The target is the CCR4-Not complex component Not N-terminal domain-containing protein from Opisthokonta, possibly a single domain of it.

Target sequence: MRYPAGEIDRCLKKVAEGVETFEDIWQKVHSAPNHNQKEKYEQELKKEIKKLQRLRDQIKAWISSSEIKDKKALQEARKNIEQVCTLIHI

Starting minibinder: SRRRKRRVLERLKRELDRAEKRAKSLRLFMLVNILFNIVSDTEDIVESPGPIDGEEARELRRRARRLGKHPAIRGIARGLIGILEELIAEA

The two are predicted to dock like this:
Amino acid sequence: MRYPAGEIDRCLKKVAEGVETFEDIWQKVHSAPNHNQKEKYEQELKKEIKKLQRLRDQIKAWISSSEIKDKKALQEARKNIEQVCTLIHI
Amino acid sequence: SRRRKRRVLERLKRELDRAEKRAKSLRLFMLVNILFNIVSDTEDIVESPGPIDGEEARELRRRARRLGKHPAIRGIARGLIGILEELIAEA
């Protein structure tokens, strides 16, 4: 039986790193000393949001798979991505 | 029909891609991405074999309604709500 456990572990690590990166850039947006620096950090934040969305897509595919038995970590990672993008900025 | 719903959702995704590119503010950019997530989750319901999960469709509709205030995405949100109302009725 073949499991994608290594891929999942790498993806979960990327989510944790991406959430940290998002929060770091978010702080820089709010601390930016001028319009040009703020716009630069906003563009970086947009790129990070897109990366997190691609990870969300992959996580959804695994959650839907009948081959994956323990989905707890995947569901937590999906929730973390959605919370970062939704709660901080609505 | 399932084929028509798929075609509508694909159109909404193209409209969302355009709205994302035009978004002048970080807030609008993020709202577009939230709505894209709802469209993607709605596609999963449309493509899933078996009975429709009406509770999931109702939750997605609630989320889409909350986003519908922004003019740039209001039309997209209404189109998505229309699909969700069909799914709820078919559940």

All structures and outcomes here are computed, and none has been checked by experiment.

What happens with E20F and R27Q, given that binder E20 forms a salt bridge with target K50 and binder R27 grazes target H89 and I90?

Prediction: The design is far less likely to bind, by the model, which finds no reliable pose. Losing the salt bridge may contribute, but the two replacements cannot be judged separately.

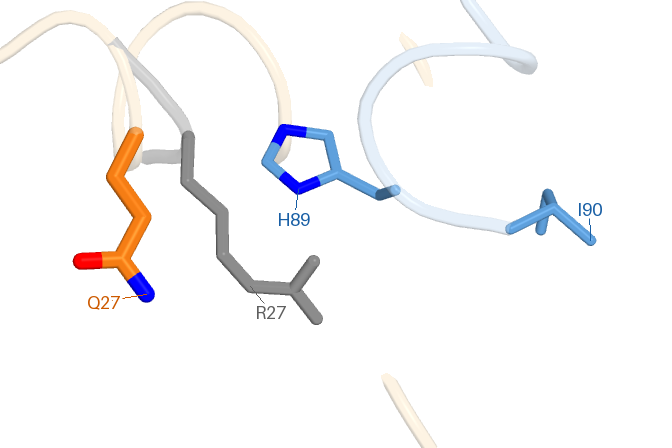
R27Q beside target H89 and I90, with the old side chain gray, the new one orange and target residues blue. These views use one predicted model apiece and draw its polar contacts as dashes; the discussion ignores those that don't recur across predictions.

Binder L26 rests against target W26 and L45. What does L26W do?

Prediction: The modelled interface deteriorates sharply. The tryptophan keeps those neighbors and adds target E42, I49 and I88. The contacts alone do not explain the decline, though the large ring may fit poorly.

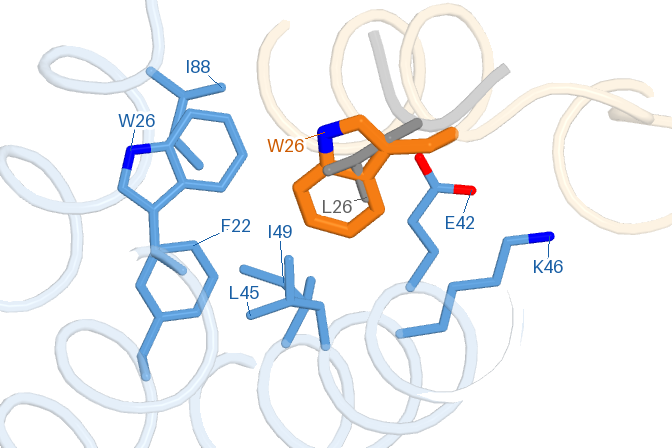
L26W among target W26, E42, L45, I49 and I88.

How does N37S fare, where the binder's asparagine hydrogen-bonds to target Q53 and R56?

Prediction: It is expected to be damaging. Serine keeps the bond to Q53 but loses R56, probably because it is too short to reach both.

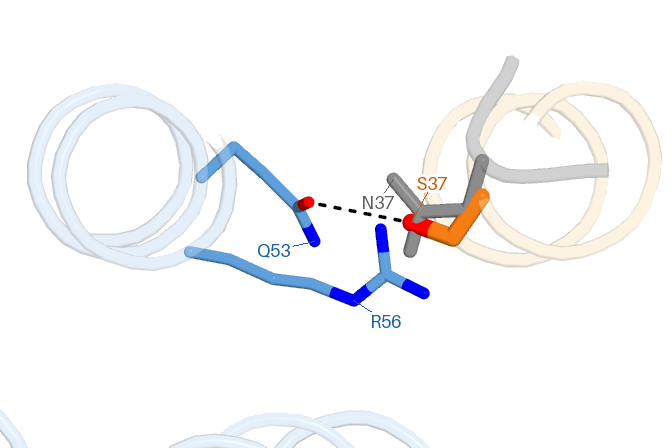
N37S with target Q53 and R56.

Binder L26 touches target W26 and L45, and binder M30 touches target F22, I49 and C85. What comes of L26I with M30I?

Prediction: The modelled interface improves, making this the best design so far. Binder I26 lies against target E42, L45 and K46, while binder I30 keeps I49 and C85. Binder N33 and I34 also gain contact with I49 and C85, respectively. The helix may sit more snugly, though neither replacement can take sole credit.

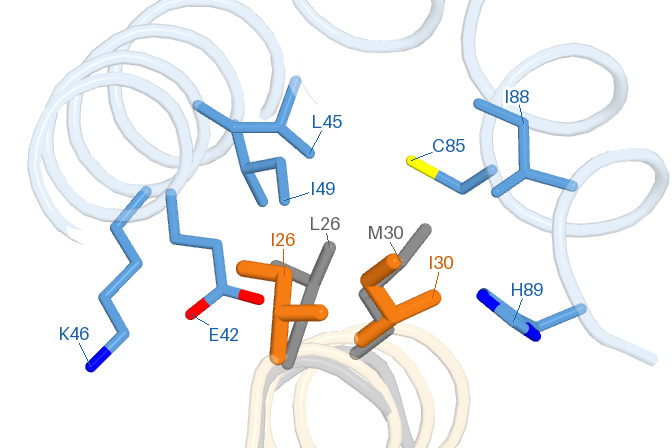
L26I and M30I with target E42, L45, K46, I49 and C85.

What if I30E and L67E are added, where binder I30 meets target I49 and C85 and binder L67 brushes target I90?

Prediction: The pair is expected to be severely damaging. Binder E30 touches target C85 and I88 but loses I49, and binder E67 hydrogen-bonds to target H89. Placing a charge in the nonpolar patch around binder position 30 is a plausible cost.

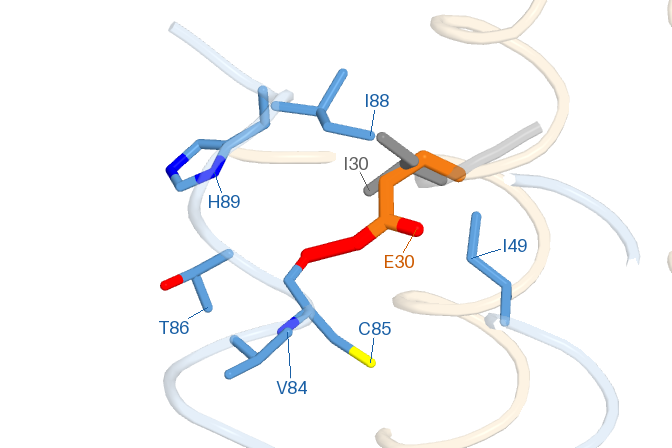
I30E near target I49, C85 and I88.

Binder D41 forms salt bridges with target R56, K60 and R78, but lies near the target's acidic E82. How does the charge reversal D41R turn out?

Prediction: The design is more likely to bind, by the model, and D41R is carried forward. The arginine pairs with E82 and lies along R78 despite their shared positive charge. Turning repulsion from E82 into attraction, with added packing, seems to outweigh the lost salt bridges.

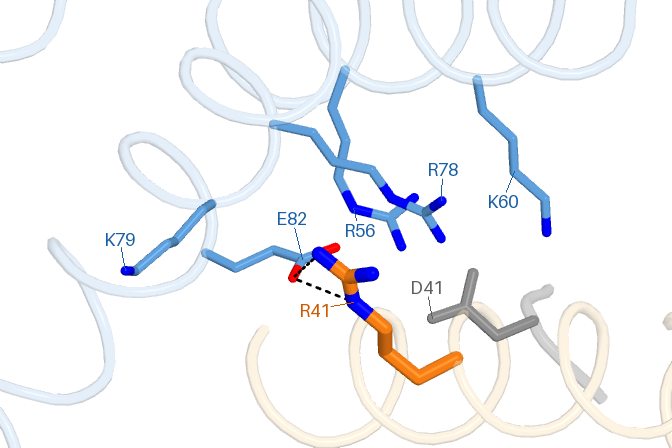
D41R among target R56, K60, R78 and E82.

What is the effect of S40Y, when the binder's serine hydrogen-bonds to target K60 and R78?

Prediction: The modelled interface is much poorer than in the best design so far. Tyrosine leans on target R56 and K60 without those hydrogen bonds, and binder N37 loses its bond to target Q53. This spot appears to suit a small polar side chain.

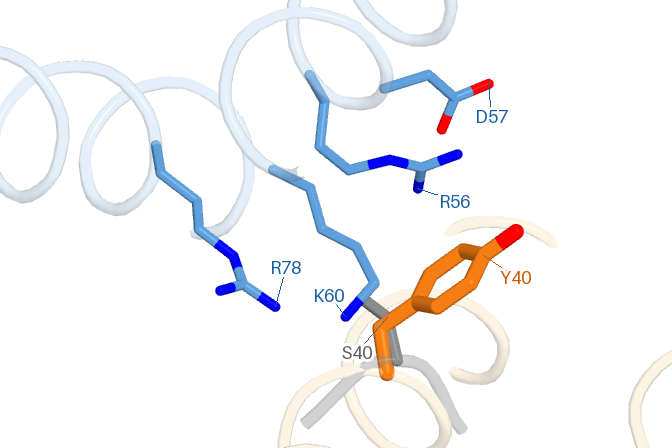
S40Y with target R56, K60 and R78.

Binder I34 contacts target C85 and H89, and binder E43 pairs with target K60. What follows from I34R and E43H?

Prediction: Binding becomes far less likely in the model. Binder R34 hydrogen-bonds to the target backbone at C85, T86 and I88, but binder H43 has no stable partner, and binder N37 loses its bond to target Q53. The new bonds may not repay the lost salt bridge and disturbed packing.

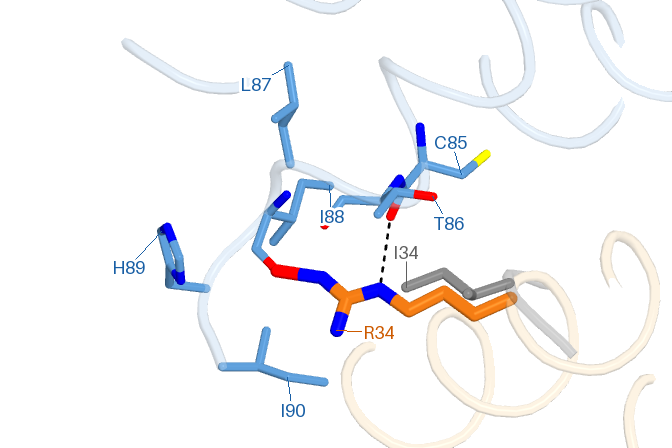
I34R beside target C85, T86, I88 and H89.

What about I26S with F29W, where binder I26 touches target E42, L45 and K46, and binder F29 touches target K46, I49 and K50?

Prediction: The modelled interface deteriorates greatly. The tryptophan keeps the phenylalanine's partners, but the serine meets target E42 and Q43, and the pose shifts. Shrinking one hydrophobic side chain while enlarging its neighbor may unseat the helix.

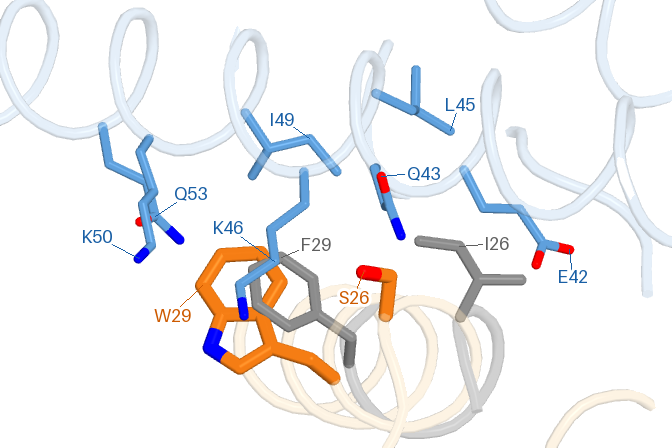
I26S and F29W with target E42, Q43, K46, I49 and K50.

How do I26M and E43Q fare, given binder I26's contact with target E42, L45 and K46 and binder E43's salt bridge to target K60?

Prediction: Together they are expected to be highly damaging. Methionine keeps the same neighbors, while glutamine only skims K60, and binder S40 loses its backbone hydrogen bond to that lysine. A looser hold on K60 is a likely cause, although the more flexible methionine could also matter.

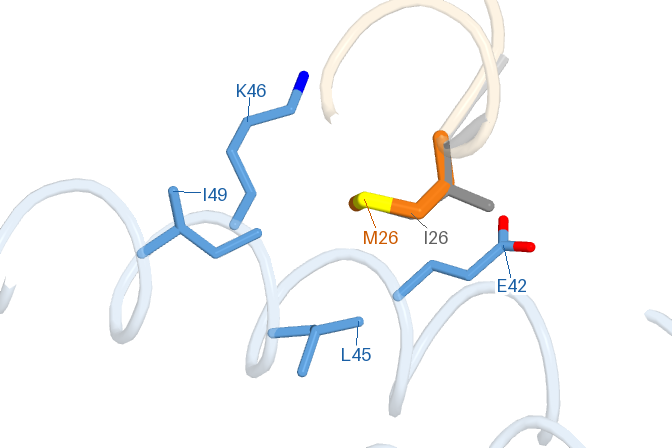
I26M against target E42, L45 and K46.

In the best design so far, binder I30 only grazes target W26, L45, I49, C85 and I88, and binder F36 hardly reaches target Q53. What do I30M and F36I bring?

Prediction: The pair is expected to be advantageous, and both are kept. The restored methionine nestles against target F22, W26, C85 and I88, while binder I36 stays marginal, near target Q53 and R56. Methionine's longer reach probably fills the hydrophobic patch better, but its effect is not isolated from that of F36I.

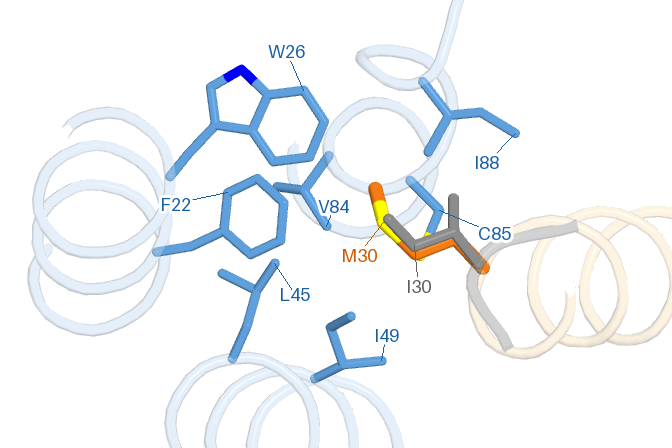
I30M among target F22, W26, C85 and I88.

Binder R41 lies along target R78 and pairs with target E82. What does R41K change?

Prediction: The design is less likely to bind, by the model. Lysine preserves the salt bridge but loses the contact with R78, suggesting that arginine's shape contributes along with its charge.

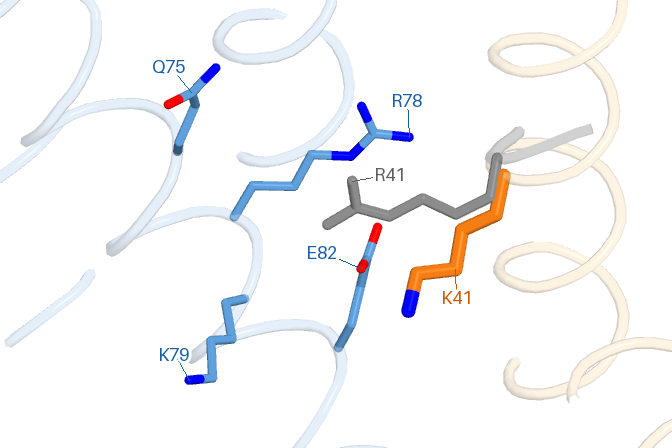
R41K near target R78 and E82.

What results from F29I and R41P, where binder F29 covers target K46, I49 and K50, and binder R41 engages target R78 and E82?

Prediction: The modelled interface deteriorates markedly. Isoleucine retains only K46, and proline scarcely reaches R78 or E82. Both losses may count, and proline could also distort the helix.

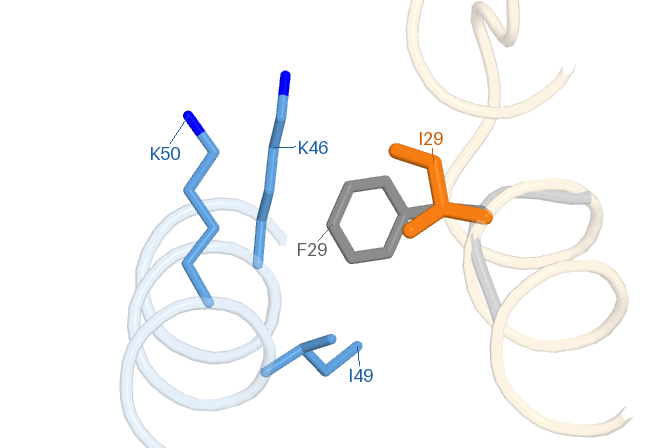
F29I with target K46, I49 and K50.

Binder N33 touches target I49 and hydrogen-bonds to target Q53, while binder R41 meets target R78 and E82. How does N33E with R41Q do?

Prediction: The combination is expected to be damaging. Binder E33 keeps the asparagine's contacts, while binder Q41 loses R78 and holds E82 by a hydrogen bond instead of a salt bridge. That points to position 41, without ruling out a cost from the new charge at 33.

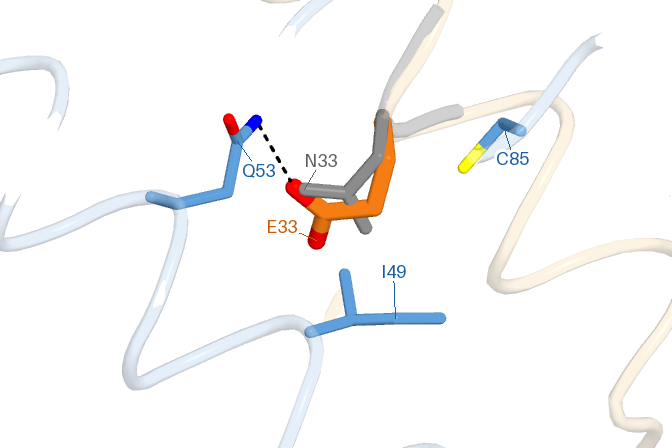
N33E beside target I49 and Q53.

What do F29Q and S40Q do, when binder F29 rests on target K46, I49 and K50, and binder S40 hydrogen-bonds to target R56, K60 and R78?

Prediction: By the model, binding is much less likely. No dependable pose emerges, so new contacts cannot be read. Removing the ring and lengthening the serine could each be responsible.

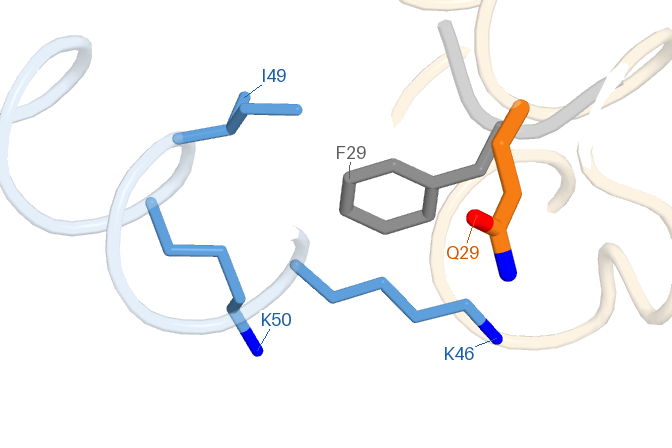
F29Q laid onto the earlier design's pose, with target K46, I49 and K50.

How about F29N and E43L, which replace that same binder ring and the binder glutamate paired with target K60?

Prediction: These are expected to be very damaging. The model cannot place the binder with confidence, perhaps because hydrophobic contact and a salt bridge are removed together.

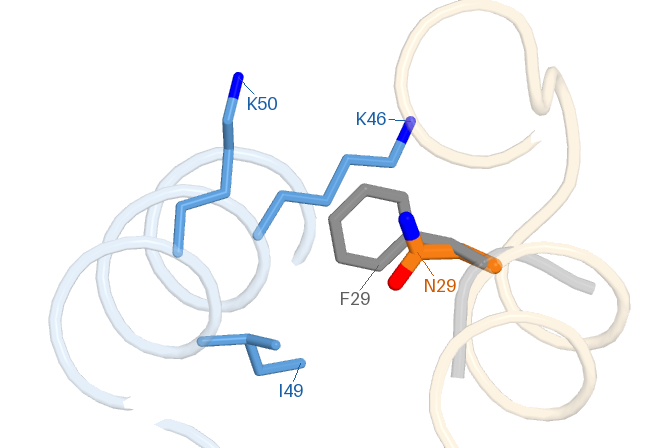
F29N overlaid on the earlier design's pose, near target K46, I49 and K50.

Binder N37 hydrogen-bonds to target Q53 and R56 and touches target E82. What happens with N37Y?

Prediction: The modelled interface deteriorates steeply. Tyrosine touches the same residues but makes neither hydrogen bond. Taken with N37S, this suggests that asparagine has the length and polar groups to link Q53 and R56.

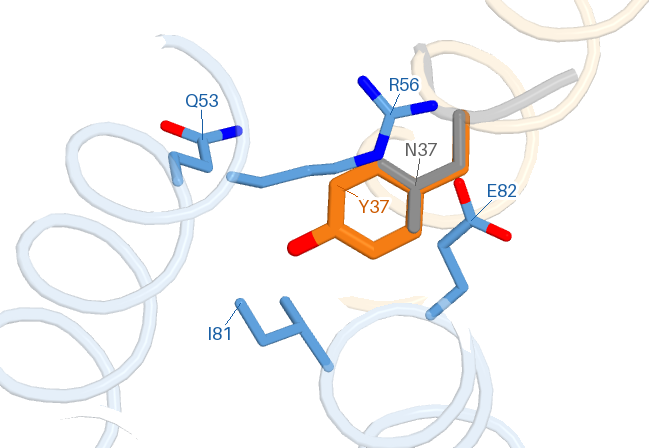
N37Y among target Q53, R56 and E82.

What comes of F29D and R41V, with binder F29 against target K46, I49 and K50, and binder R41 against target R78 and E82?

Prediction: The design is far less likely to bind, by the model, and its pose is uncertain. Aspartate presumably cannot supply the ring's nonpolar surface, even near lysines, and valine cannot form a salt bridge with E82.

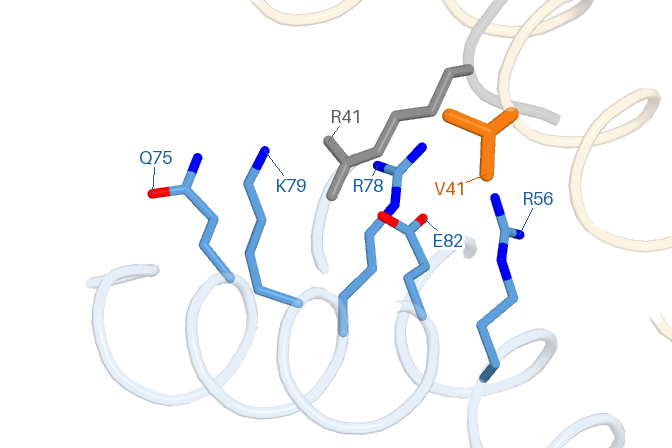
R41V near target R78 and E82.

Which design is best overall?

Prediction: It carries L26I, F36I and D41R, with binder M30 restored, and its confidently modelled interface is greatly improved over the start.

Final sequence: SRRRKRRVLERLKRELDRAEKRAKSIRLFMLVNILINIVSRTEDIVESPGPIDGEEARELRRRARRLGKHPAIRGIARGLIGILEELIAEA

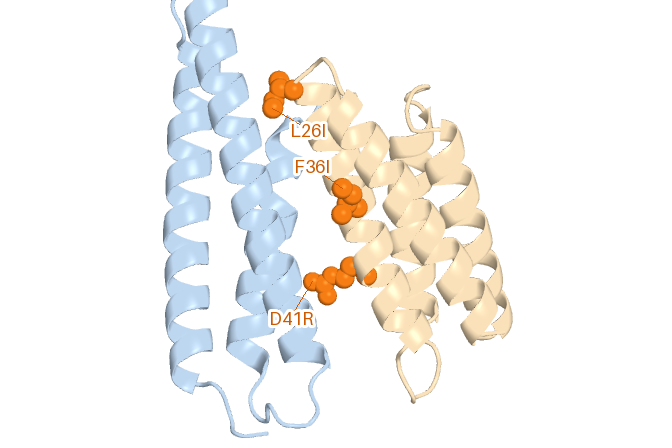
The final complex, with the target pale blue, the binder pale orange and side chains that differ from the start as orange spheres.

What does this target want from a binder?

The predictions favor one binder helix with a hydrophobic stretch followed by a polar one. In the first, binder I26 meets target E42, L45 and K46; binder F29 covers target K46, I49 and K50; binder M30 reaches target F22, W26, C85 and I88; and binder I34 meets target C85, T86 and I88. Every design lacking F29 does much worse in the model, although each also carries another replacement.

In the polar stretch, they favor binder N33 and N37 bonding to target Q53, with N37 also reaching target R56, and a small hydrogen-bonding serine at binder position 40. Binder R41 pairs with target E82, while the acidic binder E43 and D44 pair with target K60, and D44 also with target R78.

They disfavor bulky rings at binder positions 26, 37 and 40, a shorter side chain at 37, and lysine in place of arginine at 41. Less directly, paired replacements argue against adding charge at 30 or 34, or removing it at 43.